# Fitting a minibinder to a Microbacterium response regulator

The target is a response regulator transcription factor from Microbacterium, possibly just one domain of it. The site spans several helices and adjoining loops, mixing nonpolar, polar and charged residues.

Target sequence: MPRRHSANPGALRVRPTLSPLPELTSREQEVLEALGEGKSTSEIAAALHLSVGTVKGYLSSIMAKWNARDRVQVIVLAVRSGALVLT

Starting binder, a 65-residue minibinder: MSDESREAEEIILALARIAVRIYARFKTTKEQDPDAAEEYLQWLRDLIRTARRYYEDRLAEEAAL

Computed backbone of the complex, before any changes:
Amino acid sequence: MPRRHSANPGALRVRPTLSPLPELTSREQEVLEALGEGKSTSEIAAALHLSVGTVKGYLSSIMAKWNARDRVQVIVLAVRSGALVLT
Amino acid sequence: MSDESREAEEIILALARIAVRIYARFKTTKEQDPDAAEEYLQWLRDLIRTARRYYEDRLAEEAAL
Repeated sequence: MPRRHSANPGALRVRPTLSPLPELTSREQEVLEALGEGKSTSEIAAALHLSVGTVKGYLSSIMAKWNARDRVQVIVLAVRSGALVLT
Repeated sequence: MSDESREAEEIILALARIAVRIYARFKTTKEQDPDAAEEYLQWLRDLIRTARRYYEDRLAEEAAL
């Protein structure tokens, strides 16, 4: 298999202590962004027009993809990876 | 200061920003949605615990310098 010599052009002093995180679906990304706004599961469900159970399902999926034990770890990983930018 | 100490500080600040957002939502939501209120208190507890761990990691990193 041919190998690309990609030295990342943005090879800044990033600290990738973890493997690159799996990509999230559009719905998972919406749930992640709502977590960054401090929304509870009930508020996320209302905002996205989903049931609470469905939102919990998306949270579980994100946690499984990222090996996060809880939603606070999801937030930490998202900030470290740039998936969530807090201004 | 090491890159790990800078990253820990950035994480602590991000968690603090979210904690402020959580508390603001708790104050405006608790009477309308008591399930959300309980969830917010769990979030704040877990979030503070996590921020404290990152702070302790930063202190340990600085002591190693």

All structures and changes in binding here come from computation, not measurement. Every mutation is in the binder, and each mutant is compared with the working design, the best one so far.

## Around target Gly38 and Arg71

Q: Should threonine 29 to asparagine, with tryptophan 43 to tyrosine, go into affinity maturation?

A: Yes; the pair is predicted to boost binding and is carried forward. On the binder's first helix, Asn29 hydrogen-bonds to target Glu43, where threonine had no steady contact. On the second, Trp43 lay against target Leu35, Gly38, Lys39 and Arg71. Tyr43 keeps Gly38 and Arg71, adds Val72 and Ile75, and hydrogen-bonds to the Leu35 backbone. Either mutation could be responsible.

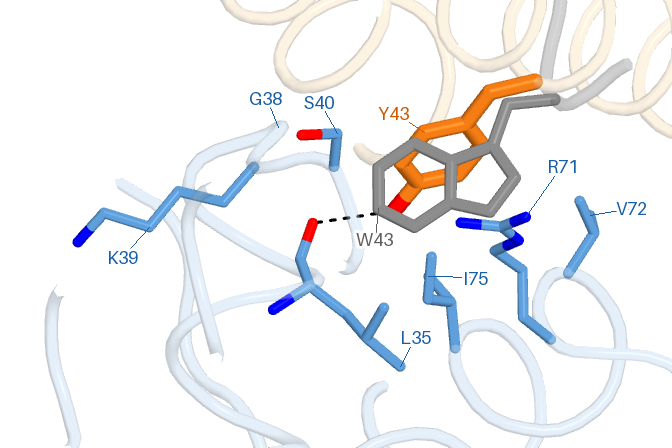
Tryptophan 43 to tyrosine near target Leu35, Gly38 and Arg71, with the old side chain gray, the new one orange and target residues blue. These views use one predicted model apiece and draw its polar contacts as dashes; the text follows the consensus of the predictions, so the two can differ.

Q: Does leucine 15 to valine, with tyrosine 43 to arginine, help or hurt?

A: It hurts predicted binding badly, and no reliable pose emerges, so Leu15 and Tyr43 stay. Binder Leu15 only grazes target Val72, Ile75 and Val76. Arginine plausibly matters more, since it would replace a well-packed ring with a positive charge beside target Arg71.

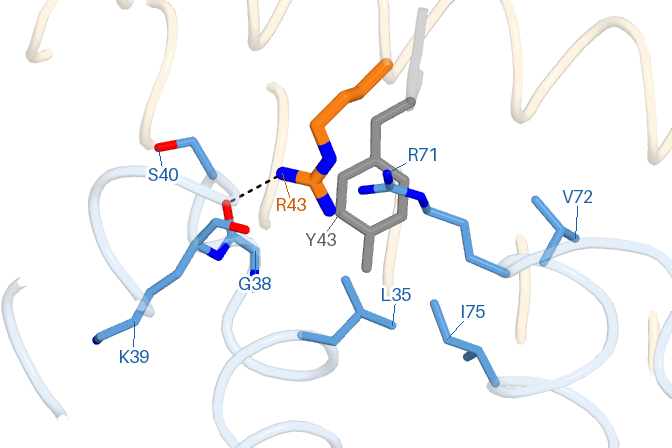
Tyrosine 43 to arginine near target Leu35, Arg71 and Val72.

Q: Is isoleucine 18 to tyrosine, with glutamate 39 to lysine, tolerated without loss of affinity?

A: No, predicted affinity falls sharply, and both are dropped. Binder Glu39 had a salt bridge to target Arg71 and hydrogen bonds to the Thr41 side chain and backbone; lysine holds no steady contact. Tyr18 keeps isoleucine's packing on target Gly36, Ile75 and Leu86. It also bonds to the target's Leu35 backbone while binder Tyr43 loses that bond, suggesting the rings compete.

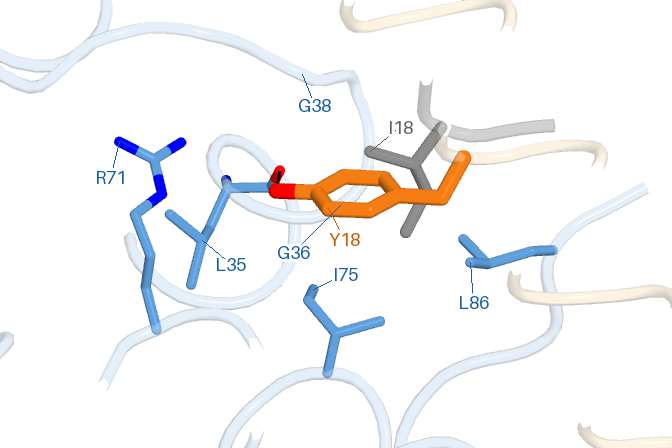
Isoleucine 18 to tyrosine near target Leu35, Gly36, Ile75 and Leu86.

Q: I'm considering ordering the mutant with aspartate 3 to glutamate and tyrosine 43 to phenylalanine. Should I expect better or worse binding?

A: Neither; it is predicted to be about the same, and the working design stands. Binder position 3 has no steady contact either way. Phe43 cannot hydrogen-bond to target Leu35 but packs against it, Arg71, Val72 and Ile75. The ring apparently matters more than the hydroxyl.

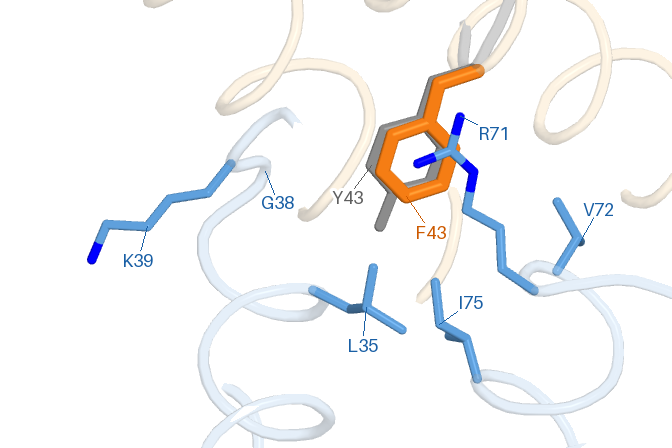
Tyrosine 43 to phenylalanine near target Leu35, Arg71, Val72 and Ile75.

Q: Say we engineer in glutamate 39 to serine and tyrosine 43 to histidine. Gain, loss, or no real change?

A: A large predicted loss, so neither is kept. Ser39 seems too short to reach glutamate's partners, target Thr41 and Arg71. The smaller, more polar His43 ring retains only Arg71 from tyrosine's contacts. Both positions give up interactions, so their effects cannot be separated.

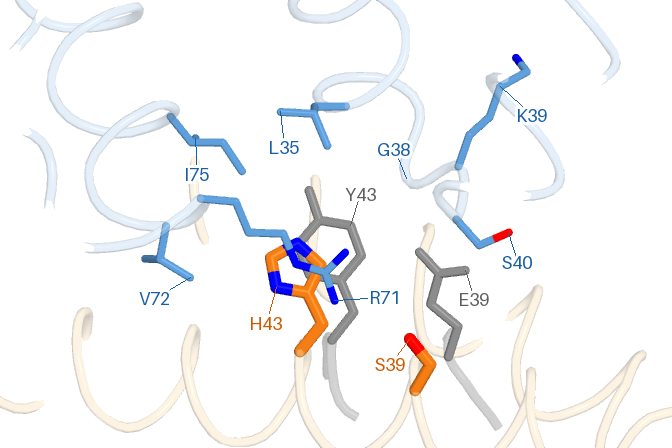
Tyrosine 43 to histidine and glutamate 39 to serine near target Ser40, Arg71 and Val72.

## The polar rim and its neighbors

Q: Does alanine 36 to serine belong in affinity maturation?

A: Yes; it improves predicted binding and joins the working design. On the binder's second helix, both residues merely brush target Ser40 and Ser42, while binder Leu15 gains packing on target Val76. These contacts do not clearly explain the gain. A small hydroxyl may suit this polar rim, and later models do show it hydrogen-bonding to those serines.

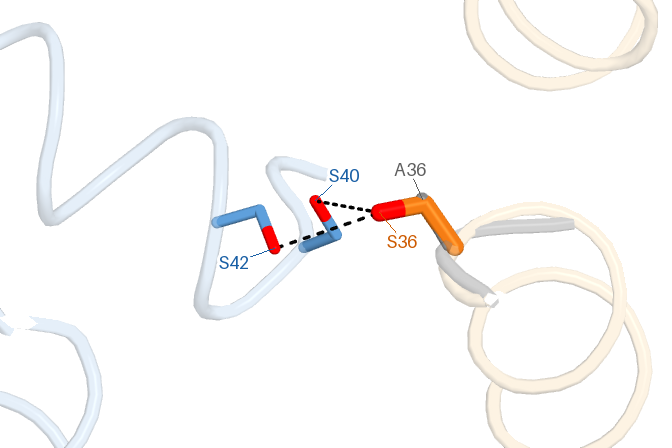
Alanine 36 to serine beside target Ser40 and Ser42.

Q: Does isoleucine 18 to methionine, with tyrosine 43 to glutamine, help or hurt?

A: It hurts predicted binding, and both are set aside. Met18 still meets target Gly36 and Leu86 but loses Ile75. Gln43 gives up the ring's packing and the bond to target Leu35, only skimming Lys39, Arg71 and Val72. Two flexible side chains probably fill this surface less well.

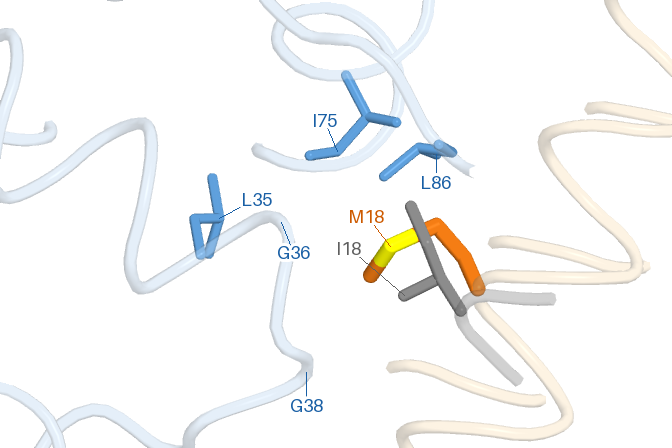
Isoleucine 18 to methionine near target Gly36, Ile75 and Leu86.

Q: Can the binder take glutamate 39 to arginine, with tyrosine 43 to phenylalanine, without losing affinity?

A: No, the predicted loss is large, and the mutant is discarded. Phe43 still packs well and looked neutral earlier, which points to position 39. Arg39 loses the bonds to target Thr41 and brings a like charge to Arg71, which it hardly touches. Binder Asn29 also loses its bond to target Glu43.

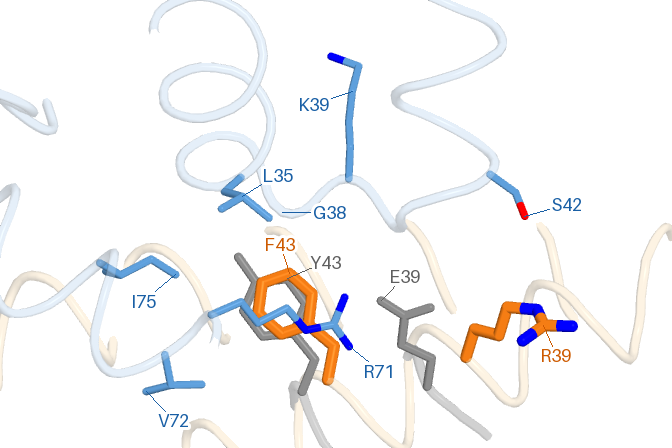
Tyrosine 43 to phenylalanine and glutamate 39 to arginine near target Ser42, Arg71 and Ile75.

Q: If I order arginine 17 to glycine with glutamate 39 to leucine, should I expect better or worse binding?

A: Far worse, by prediction, so the working design stays. Gly17 loses arginine's hydrogen bond to the target's Thr87 backbone and may loosen the first helix. Leu39 can form neither a salt bridge nor side-chain hydrogen bonds, and just grazes target Arg71.

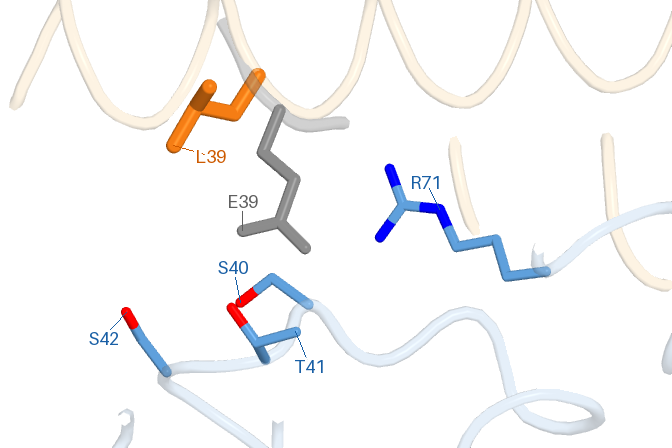
Glutamate 39 to leucine near target Ser40, Thr41 and Arg71.

## The nonpolar face and its edges

Q: Suppose we make isoleucine 11 to valine and tyrosine 54 to tryptophan. Gain, loss, or no real change?

A: A predicted gain, and both are carried forward. On the first helix, Val11 keeps target Val76 but lets go of Val79 and Arg80. On the second, Trp54 covers Val76, as tyrosine did, and also reaches Arg80. The larger ring may use space that valine frees, though neither mutation is tried alone.

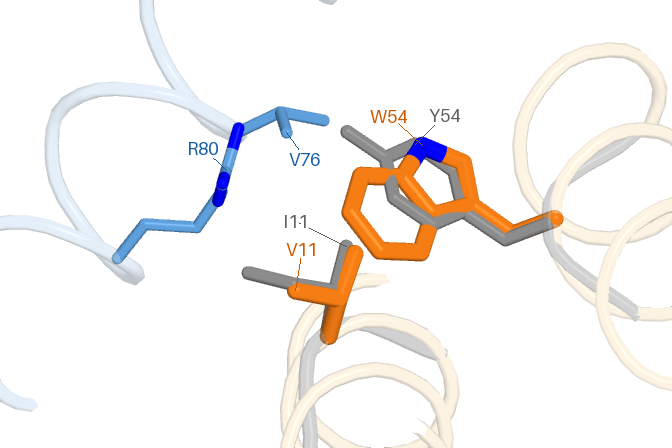
Isoleucine 11 to valine and tyrosine 54 to tryptophan near target Val76 and Arg80, with the old binder laid onto the new pose.

Q: Should isoleucine 18 to valine, with leucine 47 to serine, go into affinity maturation?

A: No; the pair is predicted to undermine binding severely and is left out. Val18 retains target Ile75 but loses Gly36 and Leu86. Ser47 scarcely reaches target Val72, where leucine packed. Shrinking both probably leaves nonpolar surface poorly covered.

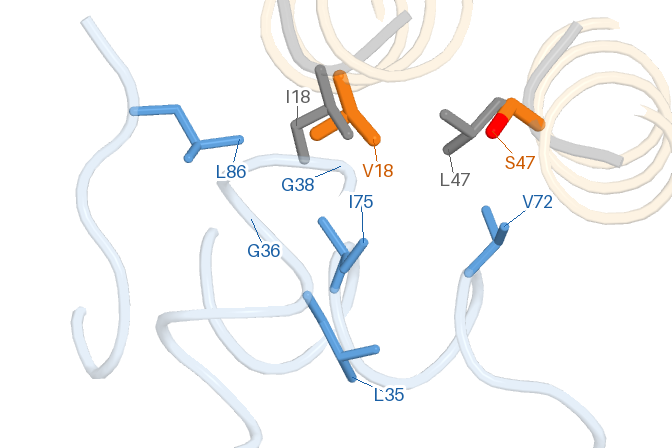
Isoleucine 18 to valine and leucine 47 to serine near target Val72, Ile75 and Leu86.

Q: Does isoleucine 22 to alanine, with tyrosine 40 to leucine, help or hurt?

A: It helps predicted binding, and both enter the working design. Ala22 only brushes target Gly38, where isoleucine packed. Leu40 stays on target Ser40 but loses tyrosine's packing and hydrogen bond with Glu43. These losses do not explain the gain. Binder Ser36 does acquire a bond to target Ser40, so less bulk may let the rim settle.

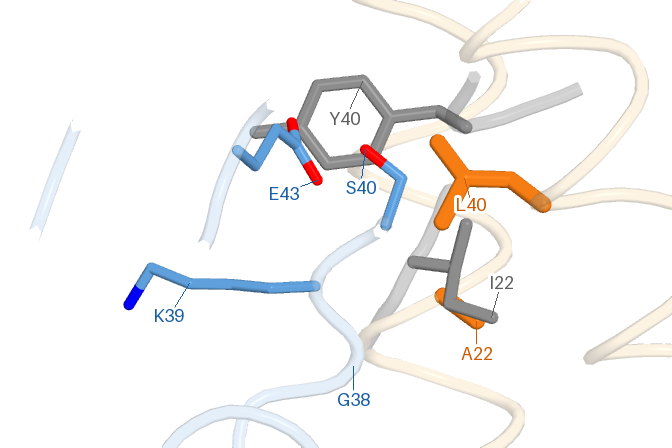
Tyrosine 40 to leucine and isoleucine 22 to alanine near target Gly38, Ser40 and Glu43.

Q: Is arginine 25 to asparagine, with tryptophan 54 to glutamate, tolerated without loss of affinity?

A: No, predicted affinity drops steeply, and neither is kept. Asn25 bonds to the backbone of target Glu37 and Gly38 but loses arginine's salt bridge to Glu43. Glu54 gains a salt bridge to target Arg80 while surrendering tryptophan's packing on Arg15, Val76 and Arg80. The new polar contacts apparently cannot repay those losses.

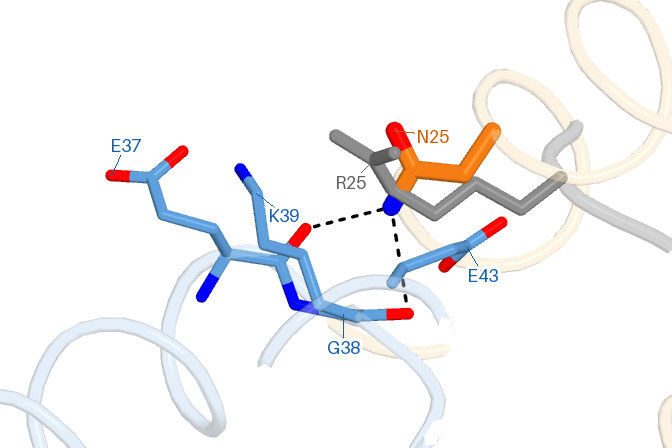
Arginine 25 to asparagine near target Glu37, Gly38 and Glu43.

Q: Suppose I order isoleucine 18 to valine with leucine 47 to serine, now on the updated working design. Better or worse?

A: Predicted binding is again far worse, and the pair is dropped. This time Val18 keeps all of isoleucine's partners, while Ser47 still hardly meets target Val72. That casts suspicion on position 47, although binder Tyr43 also loses its bond to target Leu35.

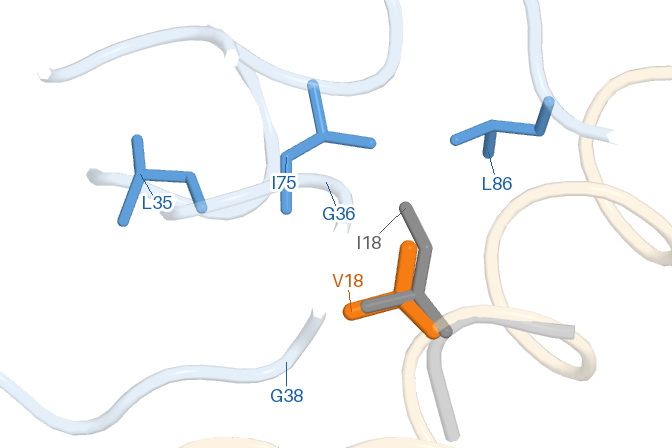
Isoleucine 18 to valine near target Gly36, Ile75 and Leu86.

## The charged contacts

Q: Say we introduce alanine 14 to glycine and glutamate 39 to methionine. Gain, loss, or no real change?

A: A large predicted loss, with no trustworthy pose, so both are rejected. Binder Ala14 rests on target Val79 and Leu86; glycine removes that methyl group and may destabilize the helix. Methionine lacks the carboxylate that engages target Thr41 and Arg71.

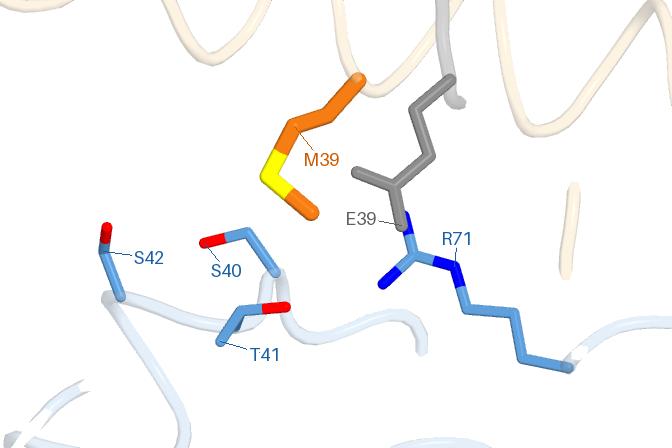
Glutamate 39 to methionine near target Thr41 and Arg71.

Q: Should arginine 25 to tyrosine, with glutamate 61 to arginine, go into affinity maturation?

A: No; predicted binding is much weaker, and neither is adopted. The pose is too uncertain to show new contacts. Binder Arg25 pairs with target Glu43, and binder Glu61 with target Arg15. The mutations would remove both salt bridges and could add repulsion at Arg15.

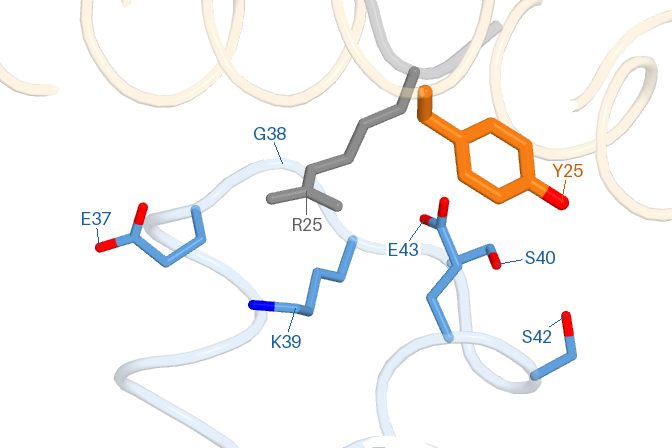
Arginine 25 to tyrosine near target Glu37, Lys39 and Glu43, with the mutant laid onto the earlier design's pose.

## The whole interface

The best design overall carries Val11, Ala22, Asn29, Ser36, Leu40, Tyr43 and Trp54. It is predicted to bind far better than the start, with a confidently modelled interface.

Final sequence: MSDESREAEEVILALARIAVRAYARFKTNKEQDPDSAEELLQYLRDLIRTARRWYEDRLAEEAAL

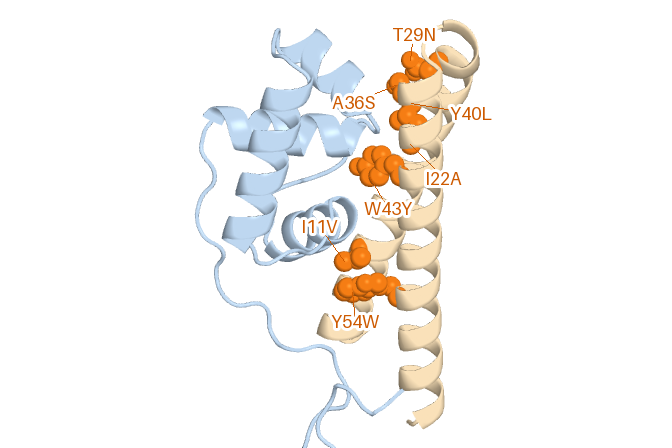
The final complex, with the target pale blue, the binder pale orange and side chains that differ from the start as orange spheres.

Because most mutations come in pairs, preferences at single positions are inferences. The predictions favor glutamate at binder position 39, facing target Thr41 and Arg71; every mutant replacing it fares far worse. They favor tyrosine or phenylalanine at 43, and nonpolar cover from binder Ala14, Ile18 and Leu47 over target Val72, Ile75, Val79 and Leu86. Binder Trp54, paired with Val11, suits target Val76 and Arg80.

Along the polar rim, the predictions favor binder Arg25 and Asn29 facing target Glu43, Ser36 beside the target's serines, and the smaller Ala22 and Leu40 together. They weigh against positive charges near target Arg71, glycine in the first helix, and trading nonpolar packing for small or polar side chains at binder positions 43, 47 and 54.